Designing a small binder for a bacterial protein phosphatase

The starting design is a 74-residue minibinder that rests its third and fourth helices against a protein phosphatase from Bacteroidota. All structures and outcomes here are computed rather than measured, so read every effect on binding as a prediction.

Target sequence: MKTMVLPFPRSYWVIPGKLLAGHIPTGENMEASEKKIKNLIECGIRTFINLQGKDEVNFEGVPFLNYQAILKKFEKEYKIKLSFNRLSIPDFGITSTKNMKKILDTIDKSIGQGKPVYVHCWGGIGRTGTVVSCFLLRHGMANHDNVFKMIEYLRRSDPENHRLSPETPEQFEFVKNWKE

Starting binder sequence: MTFKEEFEKIVELDEEDAREQIIELLEKREGEAEENPEKSDSDKFLSEEDMDLVFYASGEYGPEIYKLGFKLYK

Predicted starting complex, target first:
Amino acid sequence: MKTMVLPFPRSYWVIPGKLLAGHIPTGENMEASEKKIKNLIECGIRTFINLQGKDEVNFEGVPFLNYQAILKKFEKEYKIKLSFNRLSIPDFGITSTKNMKKILDTIDKSIGQGKPVYVHCWGGIGRTGTVVSCFLLRHGMANHDNVFKMIEYLRRSDPENHRLSPETPEQFEFVKNWKE
Amino acid sequence: MTFKEEFEKIVELDEEDAREQIIELLEKREGEAEENPEKSDSDKFLSEEDMDLVFYASGEYGPEIYKLGFKLYK
């Protein structure tokens, strides 16, 4: 039986039960962040791919919460194994073909090991949309003529779906030119 | 029979048979849409509800049905 449940509104399934995408899985405080991470684990997520930079800050210059401690807490509590992978892409930017292949290979390997993946950036739109678009192209689930319409469908229940994904012209161009 | 009724019947089969029958259903609908351009969009194409059925099934049955379903989604 496949799940239709989302761990929170700012997320969307790319492959039901196997690949989920969305925004940073933290909240306004530790309790809210633990709840979001718990919800992800309860949806089956076992591998986290963080596309943000190590030293990335919000618009006020404040670093984002490093949620790895929360992952370690839940590994012990649930007696499960969780994976964390920082595979950064510059905010509002793109990455090399080599790094994108590495991100997609990491997703594919985790799914192949029976470990569902959550891939995210800060907003879950620009960098995340770039990765998801390339993933769909890699696997022939979309083509260059329909990939952005496919993203629109996948994000149909996201409260921020009025915003294009990917986000910047550079990101759209990266996806349009994506070939392996 | 509605798309949903046909789909729900097919997913009662064993996984490999169900996958094959979903592919056949989607290919049949594509052919009918191509051969009957005068029919309404609701008769030729999947609603969002119908597309959701295909999408969530693709987690079990594989990406081919996802690709086929989306060709019929307006």
């Amino acid at each position: 039986m496949k799940t239709m449940v989302l761990p929170f509104p700012r997320s969307y399934w790319v492959i039901p039960g196997k690949l989920l995408a969305g925004h940073i899985p933290t909240g306004e405080n530790m309790e809210a962040s633990e709840k979001k991470i718990k919800n992800l684990i309860e949806c089956g997520i076992r591998t986290f791919i963080n596309l943000q930079g190590k030293d990335e800050v919000n618009f006020e210059g404040v670093p984002f919460l490093n949620y790895q401690a929360i992952l370690k807490k839940f590994e012990k509590e649930y007696k499960i194994k969780l994976s964390f992978n920082r595979l950064s892409i510059p905010d509002f930017g793109i990455t090399s073909t080599k790094n994108m292949k590495k991100i997609l290979d990491t997703i594919d390997k985790s799914i192949g090991q029976g470990k569902p993946v959550y891939v995210h950036c800060w907003g879950g739109i620009g960098r995340t949309g770039t990765v998801v678009s390339c993933f769909l192209l890699r696997h022939g689930m979309a083509n260059h003529d329909n990939v952005f319409k496919m993203i629109e469908y996948l994000r149909r229940s996201d409260p921020e779906n009025h915003r294009l994904s990917p986000e910047t012209p550079e990101q759209f161009e990266f996806v349009k030119n994506w070939k392996e | 029979m509605t798309f949903k009724e046909e789909f729900e019947k097919i997913v009662e089969l064993d996984e490999e048979d169900a996958r094959e029958q979903i592919i056949e259903l989607l290919e049949k609908r594509e052919g009918e849409a191509e051969e009957n351009p005068e029919k309404s969009d609701s008769d030729k194409f999947l609603s969002e509800e119908d597309m959701d059925l295909v999408f969530y099934a693709s987690g079990e049955y594989g990406p081919e049905i996802y690709k086929l379903g989306f060709k019929l989604y307006k």

The site joins the target's N-terminal stretch, from Met1 to Pro16, with a loop carrying Met141 and a helix carrying Lys149, Met150, Tyr153 and Leu154. The binder's third helix spans the N-terminal stretch and Tyr153, and its Asp52 forms a salt bridge with the target's Arg156. The fourth helix lies over the target's Met141 and Met150. Each trial alters the incumbent, the best design so far.

Binder Glu48, on the third helix, leans on the target's Arg156. Is Glu48Ile tolerated without loss of affinity? Yes, predicted affinity is about the same, and the incumbent stays. Isoleucine touches the same arginine, while binder Tyr56 gains a hydrogen bond to it. The negative charge at 48 seems dispensable.

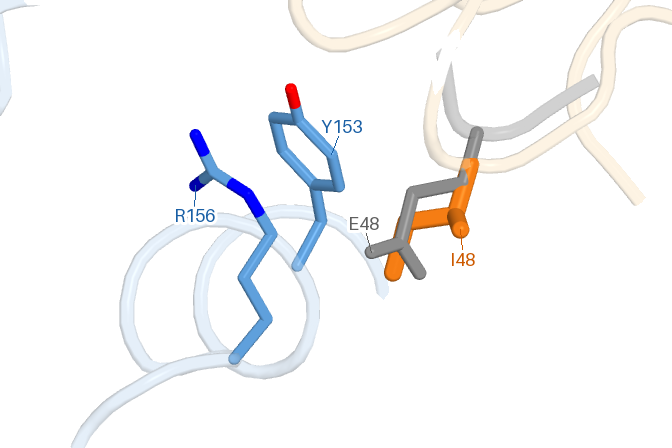
Glu48Ile beside target Tyr153 and Arg156, with the old side chain gray, the new one orange and the target's residues blue. These views use one predicted model apiece and draw its polar contacts as dashes; a bond that most other predictions lack is treated as absent in the text.

Binder Lys44 sits in a loop with no lasting target contact, and Lys67, on the fourth helix, grazes the target's Gly140 and Met141. Would Lys44Ile/Lys67Gly hurt the binder's grip? Yes, the modelled grip is far weaker. Ile44 makes no lasting contact either, Gly67 only brushes Met141, and binder Tyr56 shifts from the target's Met4 and Pro16 to Met1. Glycine may loosen the helix, but this pair alone cannot assign blame.

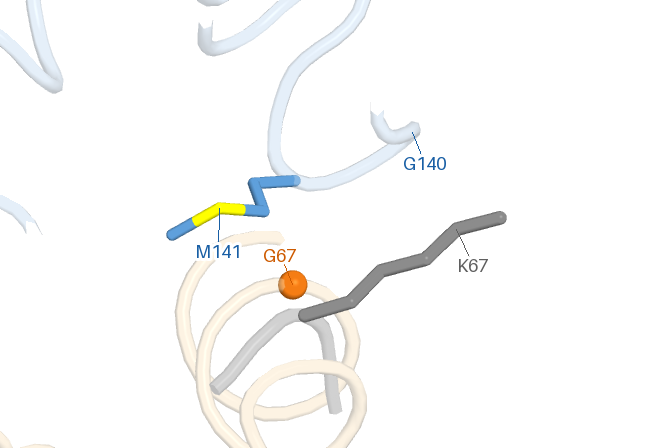
Lys67Gly near target Gly140 and Met141.

Binder Tyr66, on the fourth helix, covers the target's Met141 and Met150, while Glu48 meets Arg156. Does Glu48Arg/Tyr66Gly strengthen the hold? No, predicted binding gets weaker. Arg48 reaches the target's Tyr153 as well as Arg156, but Gly66 keeps no steady contact, and binder Pro63 leaves Met141. Uncovering the methionines could be costly, as could placing two positive charges together.

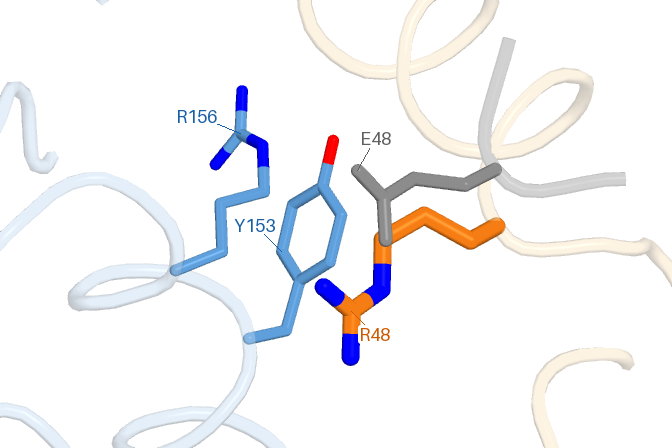
Glu48Arg beside target Tyr153 and Arg156.

Does Lys67Gly alone damage binding, given how lightly the binder's lysine touches target Gly140 and Met141? It does; computed binding suffers. Glycine still skims both, but binder Glu48 loses Arg156 and Tyr56 loses Pro16. Glycine's flexibility probably unsettles the helix. The loss is smaller than with Lys44Ile present, suggesting that change carried its own cost.

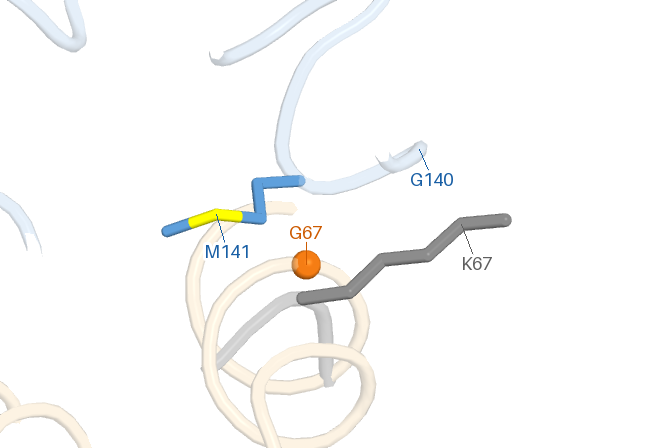
Lys67Gly with target Gly140 and Met141.

Binder Tyr56 rests on the target's Met4 and Pro16, and Tyr73, near the binder's end, touches Tyr153 and hydrogen-bonds through its backbone to Lys149. Does Tyr56Arg/Tyr73Arg improve binding? No, the prediction is much worse. No reliable bound arrangement emerges, so new contacts cannot be read. Extra positive charge may suit neither the greasy patches nor the target's nearby basic residues.

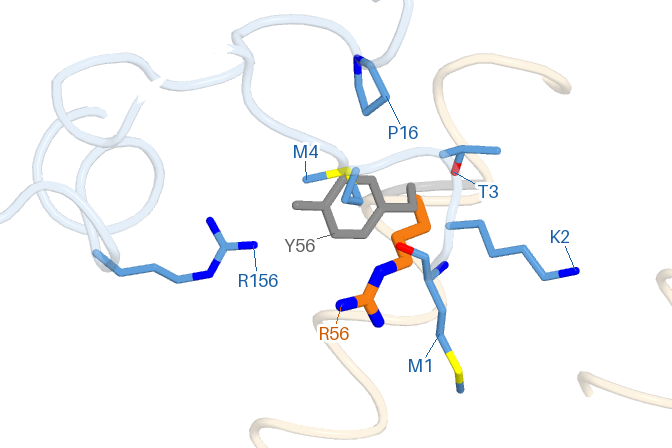
Tyr56Arg with target Met1, Lys2, Thr3, Met4, Pro16 and Arg156.

Binder Phe70, on the fourth helix, lies across the target's Lys149, Met150 and Tyr153. Is Phe70Leu tolerated? No, predicted affinity falls sharply. Leucine retains only Met150, and binder Pro63 loses Met141. Although still hydrophobic, leucine apparently cannot cover this surface as the broad, flat ring does.

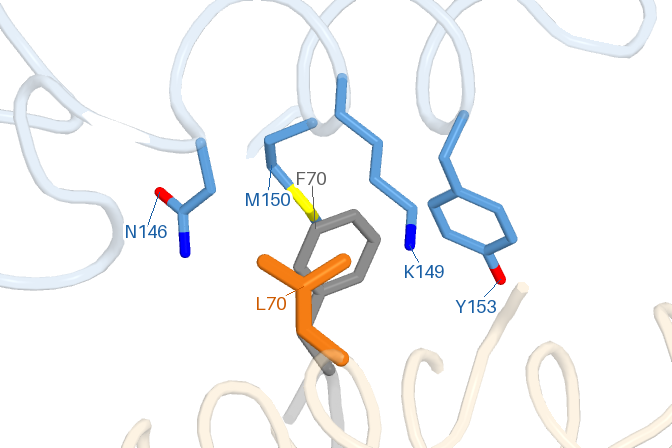
Phe70Leu against target Asn146, Lys149, Met150 and Tyr153.

On the binder's third helix, Leu53 has no steady target contact, while Phe55 nestles among the target's Trp13, Val14, Pro16, Tyr153 and Leu154. Would Leu53Glu/Phe55Val hurt the grip? Yes, it is expected to weaken greatly. The binder has no dependable placement. Valine may leave the pocket underfilled, though the glutamate could contribute too.

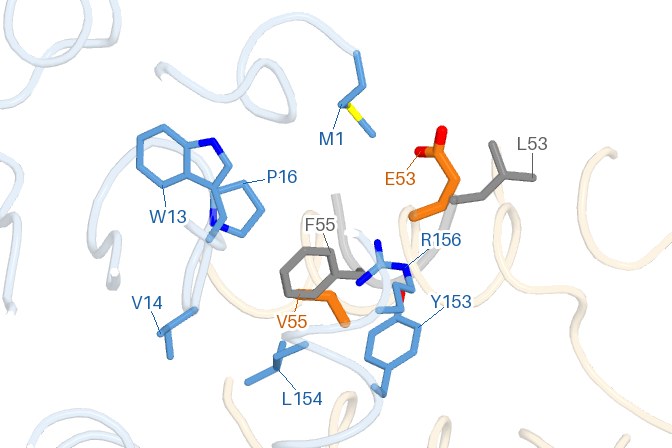
Leu53Glu/Phe55Val near target Met1, Trp13, Val14, Pro16, Tyr153, Leu154 and Arg156.

Binder Glu48 touches the target's Arg156, and Phe70 spans Lys149, Met150 and Tyr153. Does Glu48Tyr/Phe70Met strengthen the hold? No, modelled binding is far weaker, and the arrangement becomes uncertain. Losing the ring at 70 would fit the leucine result, but the bulky tyrosine at 48 is not tested separately.

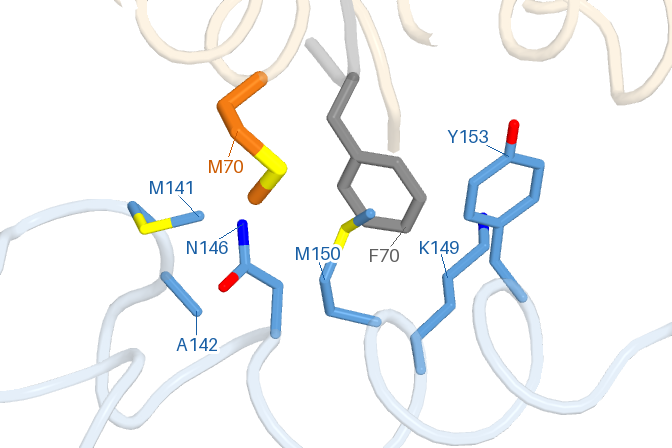
Phe70Met with target Met141, Ala142, Asn146, Lys149, Met150 and Tyr153.

Does Lys67Tyr, replacing the binder lysine that grazes target Gly140 and Met141, damage binding? It doesn't; predicted binding is about level, and the incumbent stays. Tyrosine rests on the target's Ala142 and hydrogen-bonds to Asn143, while binder Tyr66 adds contacts with Val14 and Leu136. New contacts need not bring a gain, perhaps because bonds at an exposed rim merely replace bonds to water.

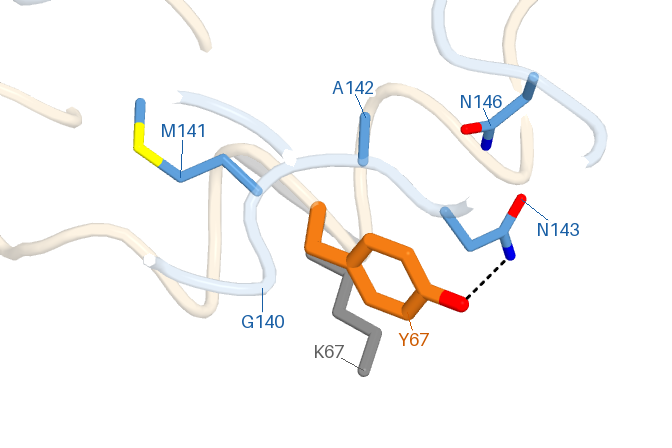
Lys67Tyr beside target Gly140, Met141, Ala142, Asn143 and Asn146.

Binder Phe55 fills the pocket lined by target Trp13, Val14, Pro16, Tyr153 and Leu154. Does Phe55His improve binding? Yes, predicted binding improves, and this design becomes the incumbent. Histidine keeps most of the packing, adds the target's Met4, and hydrogen-bonds to Arg156 and the backbone of Trp13 and Val14. The pocket evidently offers polar partners that ring nitrogens can engage and phenylalanine cannot.

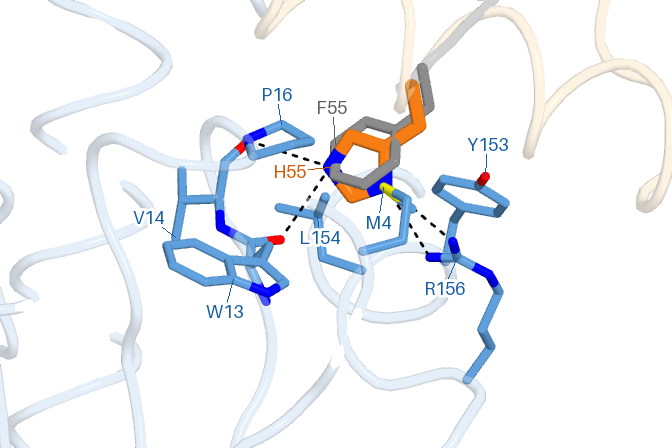
Phe55His among target Met4, Trp13, Val14, Pro16, Tyr153, Leu154 and Arg156.

Binder His55 now both packs into that pocket and hydrogen-bonds within it. Is His55Met tolerated without loss of affinity? No, much of the computed affinity is lost. Methionine touches the target's Met4, Trp13, Pro16, Tyr153 and Leu154, just as histidine does, but makes none of the hydrogen bonds. Those bonds, and perhaps a rigid ring, seem to matter beyond filling space.

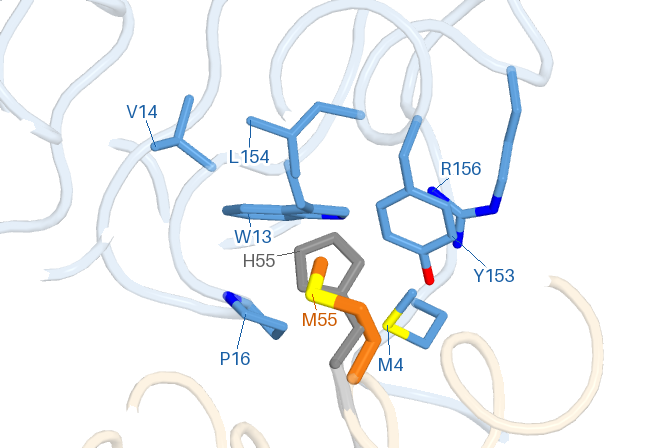
His55Met among target Met4, Trp13, Val14, Pro16, Tyr153, Leu154 and Arg156.

Alongside the hydrogen-bonding His55, the incumbent's Tyr66 covers target Met141, Met150, Tyr153 and Leu154. Would His55Phe/Tyr66Glu hurt the grip? Yes, it weakens predicted binding. Phe55 packs without hydrogen bonds, and Glu66 retains only Met141. Undoing the histidine probably explains some of the loss, and a charge on a greasy patch may add to it.

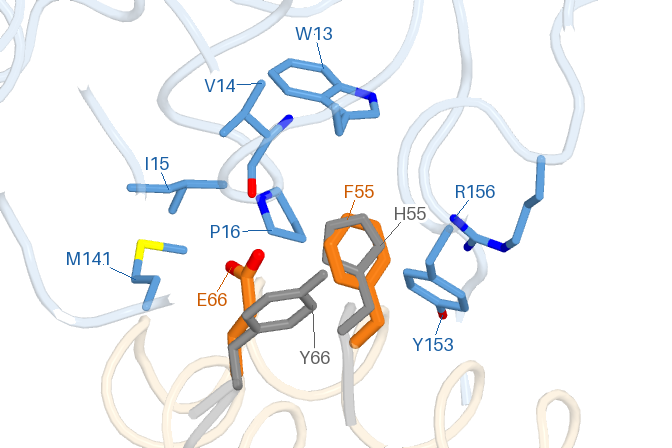
His55Phe/Tyr66Glu with target Trp13, Val14, Ile15, Pro16, Met141, Tyr153 and Arg156.

Binder Tyr66 and Phe70 share the target's Met150 and Tyr153, with Phe70 also reaching Asn146 and Lys149. Does Tyr66Glu/Phe70Tyr strengthen the hold? No, the expected hold is far weaker, with no trustworthy placement. Both changes add polarity to a largely hydrophobic surface, and His55 apparently cannot compensate.

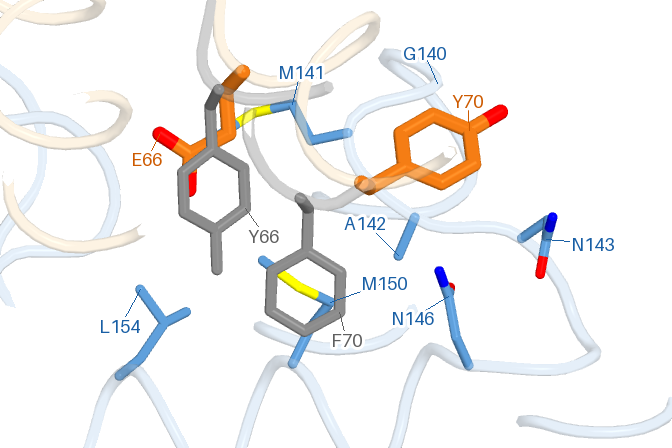
Tyr66Glu/Phe70Tyr near target Gly140, Met141, Ala142, Asn143, Asn146, Met150 and Leu154.

In the incumbent, Tyr56 touches target Met1 and Met4, and Tyr66 covers Met141, Met150, Tyr153 and Leu154. Does Tyr56Ile/Tyr66Phe damage binding? It doesn't; predicted binding improves, and both changes join His55 in the new incumbent. Ile56 lies along the target from Met1 through Met4, binder Phe7 gains Met1, and Phe66 keeps the tyrosine's packing. A closer fit at 56 or a less polar ring at 66 could be responsible.

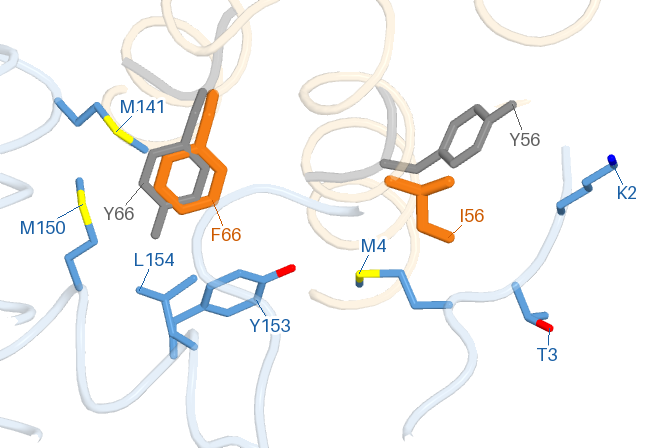
Tyr56Ile/Tyr66Phe with target Lys2, Thr3, Met4, Met141, Met150, Tyr153 and Leu154.

Binder Ile56 touches the target's Met1, Lys2, Thr3 and Met4. Does Ile56Met improve binding? No, it is roughly neutral in the prediction, so isoleucine stays. Methionine keeps Met1 and Met4 but lets go of Lys2 and Thr3, suggesting that the target's methionines are the more important partners here.

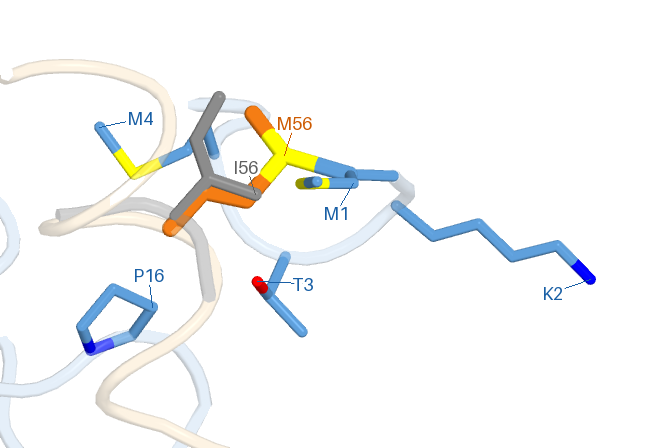
Ile56Met beside target Met1, Lys2, Thr3, Met4 and Pro16.

Binder Ser58 just brushes the target's Ile15 and Pro16, near where Ile56 meets the N-terminus. Is Ile56Ala/Ser58Tyr tolerated? No, modelled affinity drops. Ala56 reaches only the target's Met4, while Tyr58 settles on Ile15, Pro16 and Met141. Either the new ring fails to repay the packing lost at 56, or its bulk is itself a burden.

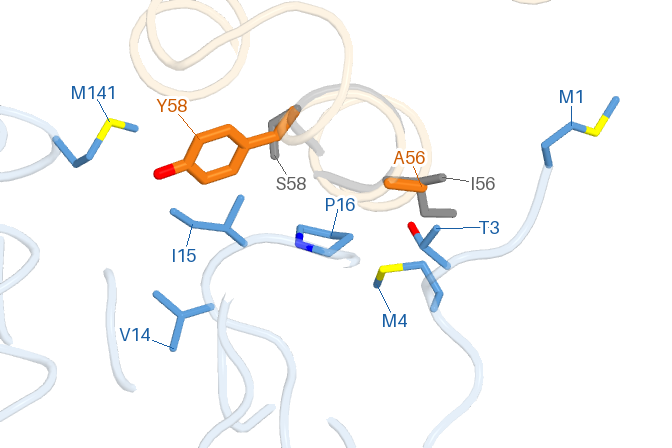
Ile56Ala/Ser58Tyr with target Met1, Thr3, Met4, Val14, Ile15, Pro16 and Met141.

Binder Glu48 still meets target Arg156, and Phe70 covers Asn146, Lys149, Met150 and Tyr153. Would Glu48Arg/Phe70Arg hurt the grip? Yes, predicted binding weakens. Arg48 adds the target's Tyr153. Arg70 keeps Met150 but turns toward the loop, touching Met141 and Ala142 and hydrogen-bonding to the backbone of Gly140 and Met141. These bonds may not replace the ring's coverage, though Arg48 could share the blame.

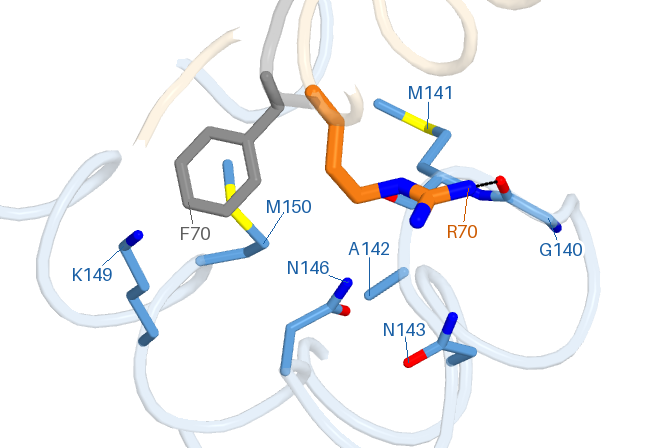
Phe70Arg with target Gly140, Met141, Ala142, Asn143, Asn146, Lys149 and Met150.

The best design overall carries Phe55His/Tyr56Ile/Tyr66Phe. It is predicted to bind far better than the start, with a confidently modelled interface.

Final binder sequence: MTFKEEFEKIVELDEEDAREQIIELLEKREGEAEENPEKSDSDKFLSEEDMDLVHIASGEYGPEIFKLGFKLYK

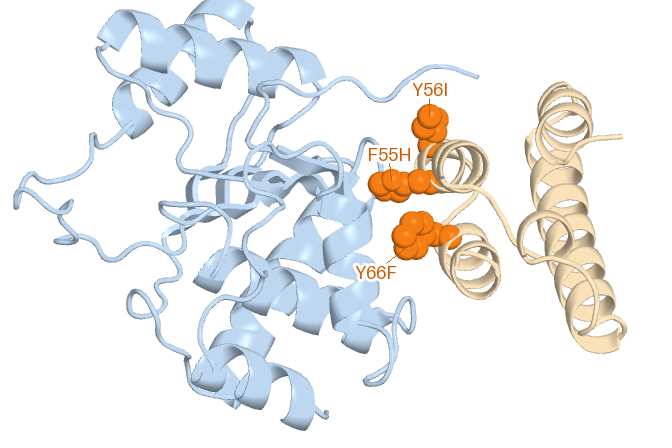
The whole final complex, with the target pale blue, the binder pale orange and side chains that differ from the start as orange spheres.

The predictions favor a hydrophobic interface around a well-matched polar anchor. At binder position 55 they favor histidine, which fills the pocket while bonding to the target's Arg156 and the backbone of Trp13 and Val14. At 56, isoleucine or methionine suits the target's Met1 and Met4. At 66 they favor an aromatic ring over Met141, Met150, Tyr153 and Leu154, with phenylalanine in the best design. At 70, every design that gives up phenylalanine fares worse. Binder Asp52 keeps its salt bridge to Arg156 in the final model, though it is never varied.

Binder positions 48 and 67 accept isoleucine and tyrosine respectively, without predicted gain. The predictions argue against glycine in the fourth helix, leucine at 70 and methionine at 55. Less firmly, since these changes come in pairs, they also argue against charges at 56, 66 or 70 and small side chains at 55 or 56.